# Design review: a minibinder for a bacterial acetyltransferase

The starting design is an 86-residue minibinder that lays its fourth strand alongside a strand of the target, a bacterial acetyltransferase. All structures and binding outcomes here are computed, not measured.

Target: MKFDGRCRISPGAIFEAGKGGCVRIGHNCDVRHGAMILGFGGRVRLGRNVSLNPYSIIYGHGGVNIGDDVRIAAHVVIVAFNHRFADRDKPIKKQGNTKKGIEIGNDVWIGAGAKILDGTRIADGCVIGANAVLSGQTVPFGIYAGAPAKLIKLRGAPG

Starting design: MKKSYSEGDYSVSAYLEDGLYYLSFRNKNNGTLEIEFDPDDEISDPDVLLAIVKSLPGKSTPSQRRLARMMLKLLEKLQEEEEEEQ

Modelled complex:
Amino acid sequence: MKFDGRCRISPGAIFEAGKGGCVRIGHNCDVRHGAMILGFGGRVRLGRNVSLNPYSIIYGHGGVNIGDDVRIAAHVVIVAFNHRFADRDKPIKKQGNTKKGIEIGNDVWIGAGAKILDGTRIADGCVIGANAVLSGQTVPFGIYAGAPAKLIKLRGAPG
Amino acid sequence: MKKSYSEGDYSVSAYLEDGLYYLSFRNKNNGTLEIEFDPDDEISDPDVLLAIVKSLPGKSTPSQRRLARMMLKLLEKLQEEEEEEQ
Repeated sequence: MKFDGRCRISPGAIFEAGKGGCVRIGHNCDVRHGAMILGFGGRVRLGRNVSLNPYSIIYGHGGVNIGDDVRIAAHVVIVAFNHRFADRDKPIKKQGNTKKGIEIGNDVWIGAGAKILDGTRIADGCVIGANAVLSGQTVPFGIYAGAPAKLIKLRGAPG
Repeated sequence: MKKSYSEGDYSVSAYLEDGLYYLSFRNKNNGTLEIEFDPDDEISDPDVLLAIVKSLPGKSTPSQRRLARMMLKLLEKLQEEEEEEQ
């Protein structure tokens, strides 16, 4: 795909770092209609040549770091927090959150509708299938699919 | 090189670092947004700047048009100084 060097921020995109937070968007990023980067006081960083397609949401509570050349399709949710809920004698909203954060490497493709959960580490070169629900750590060049997501194969080899 | 403007709870700045332009917006109630541009990009495009301003949430006191014009002015000043220095 040929990249023309333009940074595109479509109408209806929302950037909200939150008090004490920071959102940084690198060169040649494409942030499309209805996409939201909601920092909630965390740090959200997109590298260069990142596309965040329509209606995708980044919740930045525990931090989200996205490398270069990442394609995030439509309706993706990247959620860098989780509610604690183990104590059944308290309302969930009174049990606090985890904020482990999310790291996404370079040259990654996240398919439409995927959910990337708190604490996830996506290695370089990964492909995340449409509607996958991903947590944990991936291996470089892994293709992950399903809910919960599982390694299907590696890009280009040994396949 | 850095050009800045502050008013009340808001500050905007533009600077050049490693051959790339940065536009930074800070708000006491909403933290910092920073966007990196290539010098050859449409950094003076009013629609891009207005989209950035409209994407800023919450308790803004300055009008969106005023903030977009100030951001554009800072970028233009920074570009002019870069061209004079080669």

Binder residues 30 to 36 form backbone hydrogen bonds along the target from G18 to I25. The binder's L33 sits against a hydrophobic patch, and its Y22 and E34 engage target R24. A binder helix adds I52 against target I9 and S55 against target F15.

## N30Q and L33E

Binder N30 touches target E16 and hydrogen-bonds to G18, while binder L33 rests on target F15, V23 and I25. With N30Q and L33E, the binder is predicted to grip far worse. No reliable pose emerges. Burying a charge in that hydrophobic patch is the likely cost, though the edits are not separated.

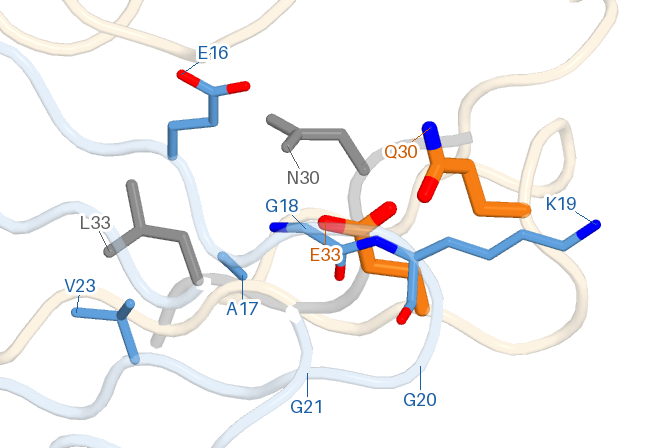
N30Q and L33E, laid onto the earlier pose near target E16, G18 and V23, with old side chains gray, new ones orange and target residues blue. Here and below, any dashes link polar atoms that lie close in one sampled model; the text follows the consensus of the predictions, so the two can differ.

## N30Q and D41N

The edit beside target E16 and G18 recurs, now with one at binder D41, which grazes target G5, R6 and H27. Owing to offsetting or minor effects, the modelled complex holds about as before. Q30 keeps only the backbone bond to target G18, and N41 brushes target D4. Glutamine seems tolerated, which points to L33E as the earlier problem.

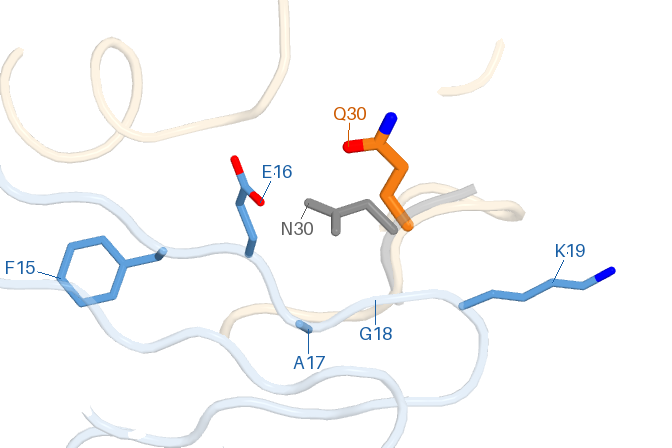
N30Q beside target E16, A17 and G18.

## E34S, I35T and E42K

Binder E34 pairs its backbone with target V23 and I25 and forms a salt bridge with R24. Binder I35 grazes target I25, and binder E42 grazes target R6. Were the binder to take on these edits, the predicted result would be a large loss of binding. The pose becomes uncertain. A lost salt bridge, a more polar strand and a lysine near arginine could each contribute.

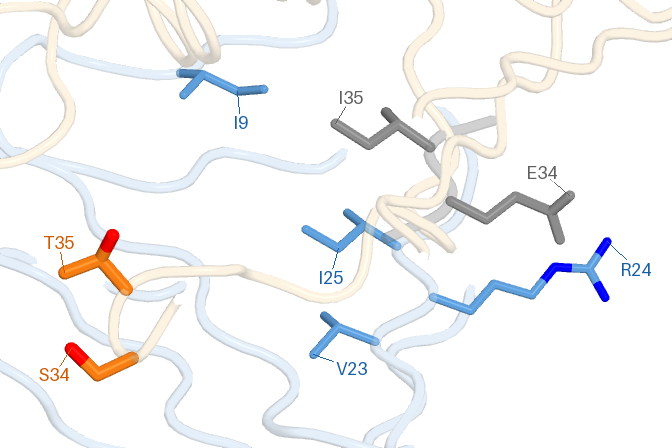
E34S and I35T, laid onto the earlier pose near target V23, R24 and I25.

## I35V and E42I

The same light contacts are edited: binder I35 near target I25, and binder E42 near target R6. Given I35V and E42I, the model expects essentially unaltered binding. Both new side chains remain marginal, which may be why. Binder E17 gains a salt bridge with target R24, while binder D38 loses target H27.

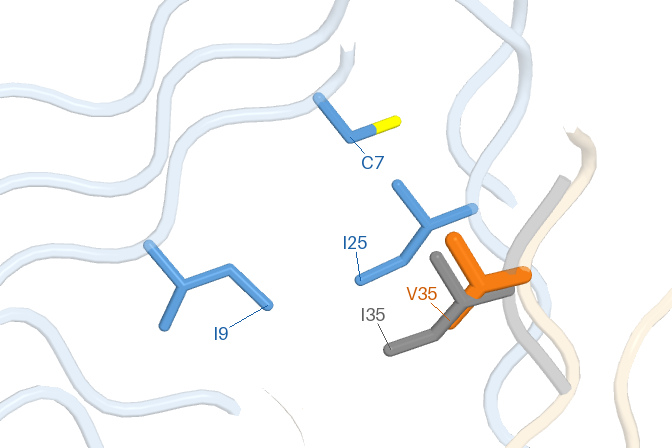
I35V near target C7, I9 and I25.

## L20I, N30F and E34S

Binder L20 has no lasting target contact, N30 lies by target E16 and G18, and E34 bridges to target R24. These edits probably make little difference to binding. I20 grazes target R48, F30 bonds through its backbone to target A17 and G18, and S34 keeps the strand pairing. New salt bridges, from binder E17 to target R24 and binder E36 to target R48, may compensate for the missing glutamate.

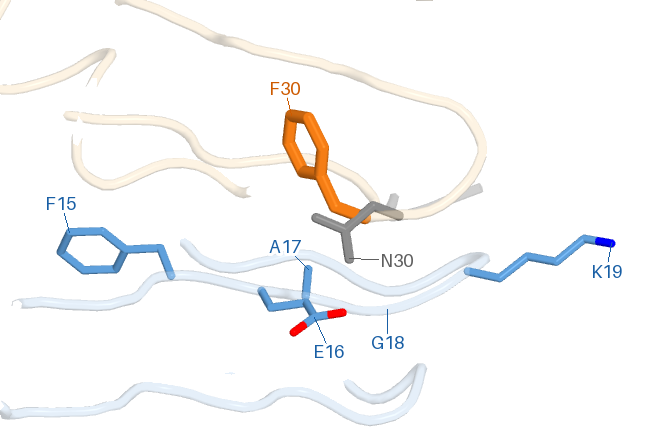
N30F beside target E16, A17 and G18.

## E34I, I52F and P57M

Binder E34 engages target R24, I52 rests on target I9, and P57 touches target E16. With these edits, the binder's predicted grip is about the same. I34 keeps the backbone bonds and lies against target C22 and R24, F52 still covers target I9, and M57 loses contact. The salt bridge appears dispensable while the strands stay paired.

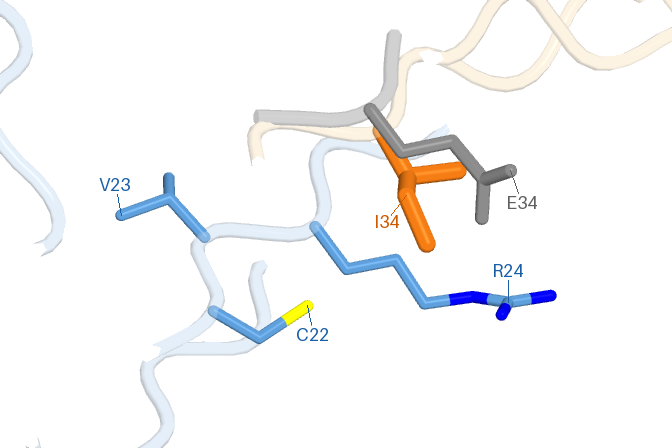
E34I beside target C22, V23 and R24.

## E36L and S55G

Binder E36 hydrogen-bonds to the backbone of target I25 and H27 and touches G26. Binder S55 pairs with and rests on target F15. Owing to these edits, the modelled complex weakens. No dependable pose remains. Leucine's side chain cannot hydrogen-bond, and glycine may loosen the helix end, so either could be responsible.

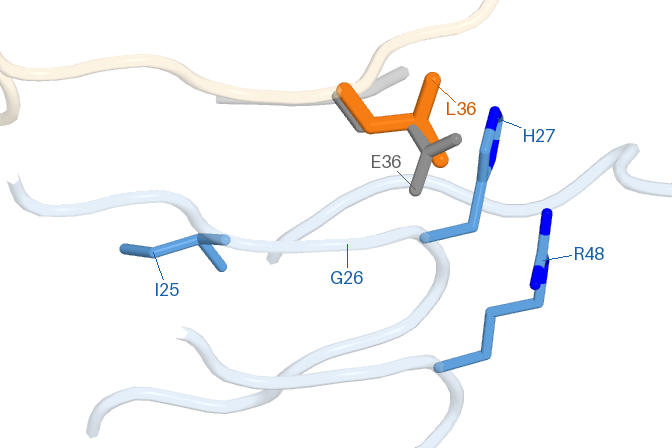
E36L near target I25, G26, H27 and R48.

## G31V, D38T and S55W

Binder G31 bonds through its backbone to target G18, D38 touches target H27, and S55 meets target F15. Were the binder to adopt these edits, the expected result would be a loss of binding. The model cannot settle on a pose. Valine and tryptophan may crowd close backbone contacts, but neither is tested alone.

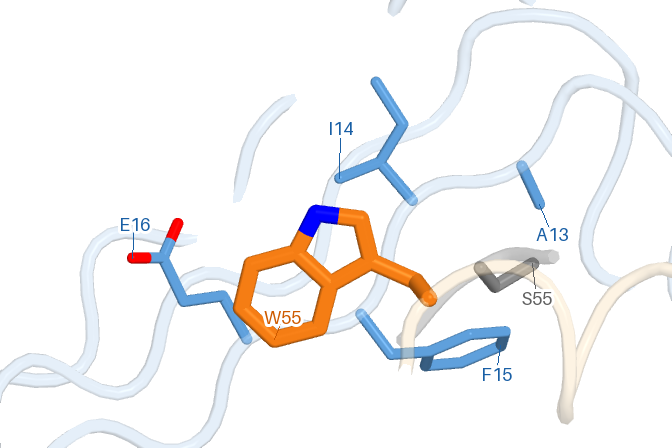
S55W near target I14, F15 and E16.

## K28R, V48D and L56Y

Binder K28, V48 and L56 only graze target K19, C7 and F15, respectively. Given these edits, the model expects binding to stay about level. R28 loses contact, D48 forms a salt bridge with target R6, and Y56 rests on target F15. Binder D38 slips off target H27, so gains and losses may cancel.

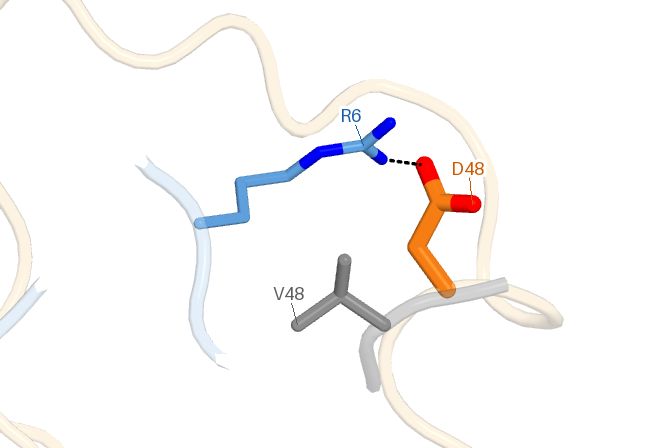
V48D beside target R6, with the old binder laid onto the new pose.

## N29M and E34W

Binder N29 brushes target G18 and K19, while binder E34 pairs with target V23 and I25 and bridges to R24. N29M with E34W probably impairs binding. No convincing pose results. Since serine and isoleucine can be accommodated at position 34, tryptophan's bulk is a more plausible cause than lost charge, although N29M may contribute.

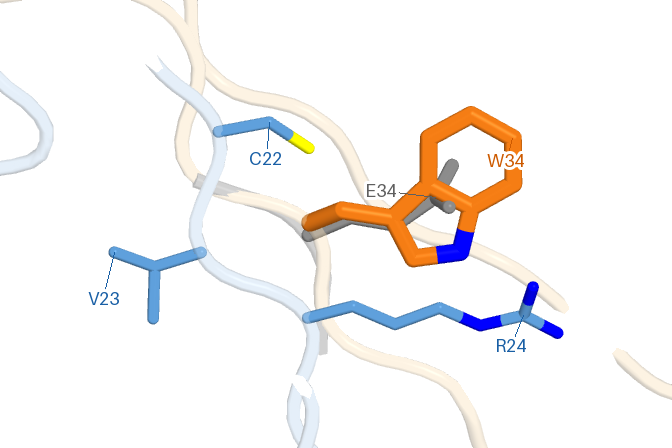
E34W near target C22, V23 and R24.

## L33M and E34F

Binder L33 fills the patch of target F15, V23 and I25, with binder E34 facing target R24. With L33M and E34F, the binder is predicted to grip far worse. Its placement is again unresolved. Another aromatic at 34 fits the crowding explanation, but methionine may also suit the patch less well than leucine.

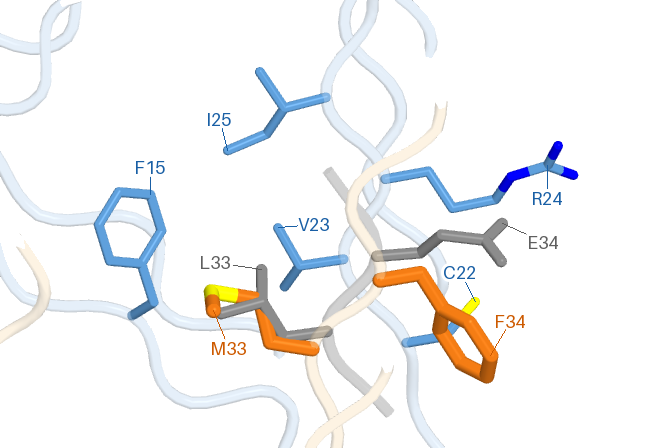
L33M and E34F near target F15, V23, R24 and I25.

## L33W, F37N and L56I

Binder L33 occupies that same patch, F37 rests on target C7, and L56 grazes target F15. Owing to these edits, the computed complex weakens. There is no trustworthy pose to inspect. Tryptophan may overfill the patch, while asparagine gives up a hydrophobic contact.

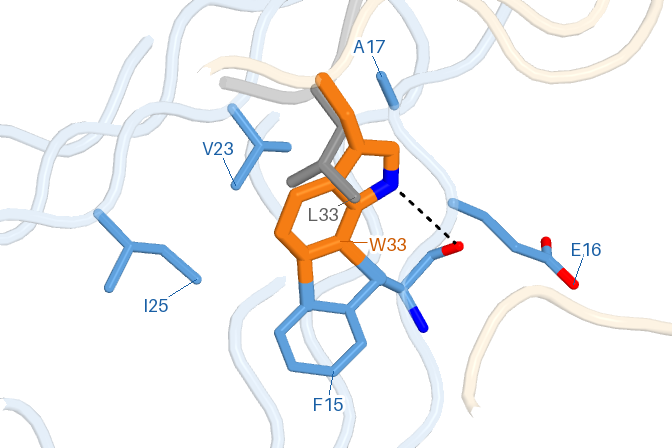
L33W near target F15, V23 and I25.

## L20Y, N30Q and V48I

Binder L20 makes no steady contact, N30 meets target E16 and G18, and V48 grazes target C7. Were the binder to take on these edits, the predicted result would be an improvement in binding. Y20 lies against target R48, which also gains a salt bridge from binder E36. Q30 bonds through its backbone to target A17 and G18, and I48 still grazes target C7.

Aromatic rings sit well against arginine, and N30Q brought no gain earlier, so L20Y is a plausible but unisolated contributor. All three edits enter the working design.

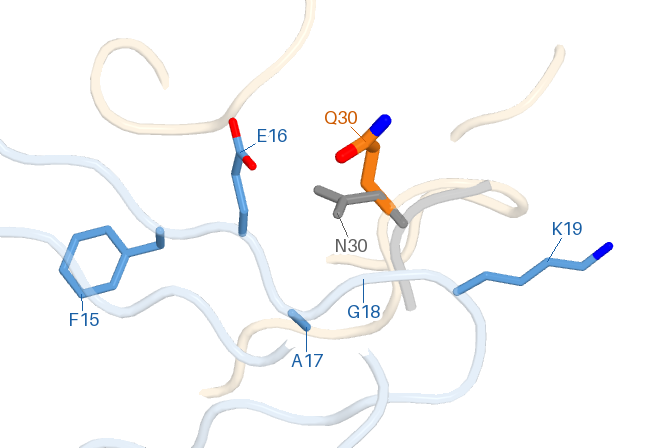
N30Q beside target E16, A17 and G18.

## R26H and D38H

In the working design, binder R26 has no lasting target contact and binder D38 touches target H27. Given R26H and D38H, the model expects greatly improved binding. H38 rests on target H27 and adds a backbone hydrogen bond to it, perhaps securing this end of the strand. H26 stays off the target, but an indirect effect cannot be excluded. Both edits are carried forward.

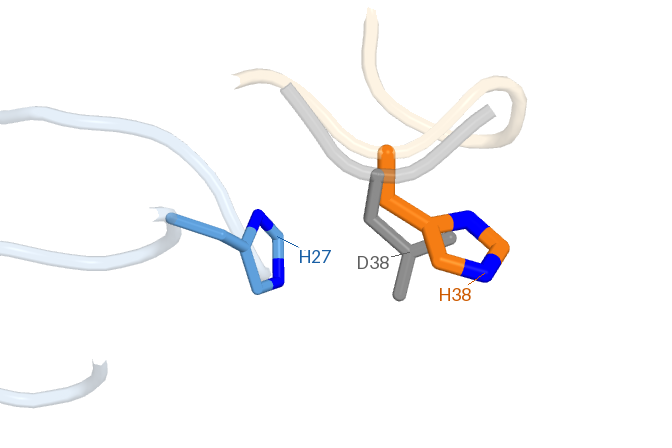
D38H beside target H27.

## I35V and S63T

Binder I35 now rests on target C7, while binder S63 makes no steady contact. I35V with S63T probably impairs binding severely. V35 leaves target C7 and only grazes I9 and I25, and T63 remains off the interface. Valine may have been tolerated earlier because I35 then had little contact to lose, though S63T could also matter. Neither edit is kept.

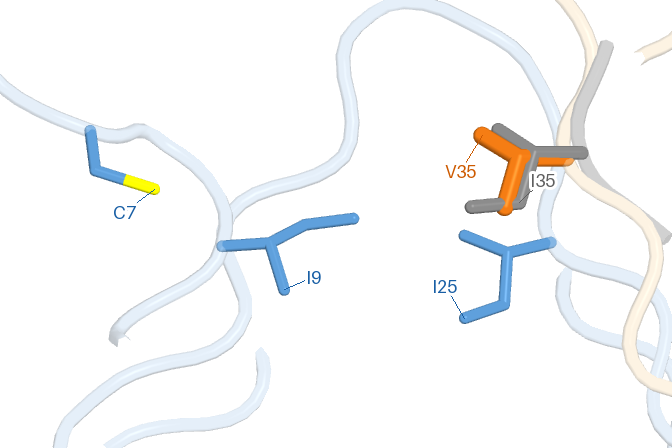
I35V near target C7, I9 and I25.

## Y20D, K28Y and D41E

Binder Y20 lies against target H27 and R48, and K28 grazes target K19. Binder D41 touches target R6 and hydrogen-bonds to H27. With these edits, the binder is predicted to grip far worse. D20 forms a salt bridge with target R48, Y28 hydrogen-bonds to target K19, and E41 touches target G5 and H27. However, Y20's ring is gone, and binder positions 36 and 41 lose their hydrogen bonds to target H27. Those losses likely outweigh the gains, and the working design stands.

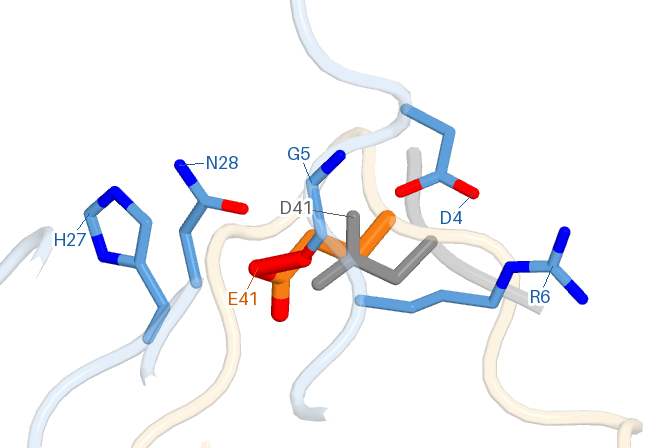
D41E near target G5, R6 and H27.

## The best design and what the target wants

The best design carries L20Y, R26H, N30Q, D38H and V48I, and is predicted to bind far better than the start, with a confidently modelled interface.

Final design: MKKSYSEGDYSVSAYLEDGYYYLSFHNKNQGTLEIEFHPDDEISDPDILLAIVKSLPGKSTPSQRRLARMMLKLLEKLQEEEEEEQ

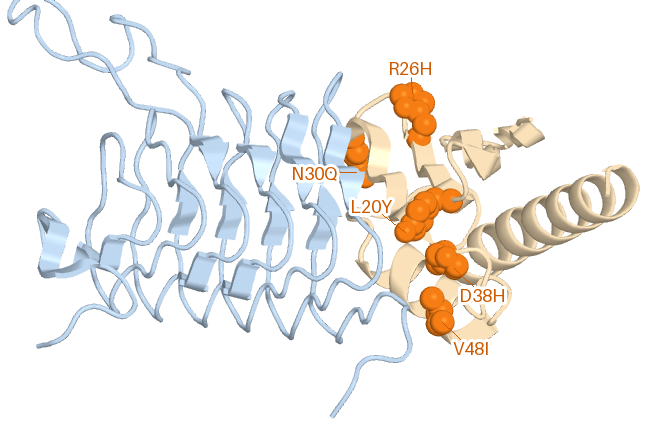
The whole final complex, with the target pale blue, the binder pale orange and side chains that differ from the start as orange spheres.

The predictions favor a binder strand paired along target G18 to I25, with leucine at 33 against target F15, V23 and I25. Hydrophobic side chains belong at binder 35 and 37, against target C7, and at 52, against target I9. Around target H27 and R48, the favored binder arrangement is tyrosine at 20, glutamate at 36, histidine at 38 and aspartate at 41.

Binder position 30 works mainly through its backbone and accepts varied side chains, while 34 can take glutamate, serine or isoleucine. Although these lessons come from combined edits, the predictions argue against replacing the binder's L33, putting aromatics at 34, enlarging G31 or S55, shortening I35 once it reaches target C7, or trading the contacts around target H27 for a new salt bridge.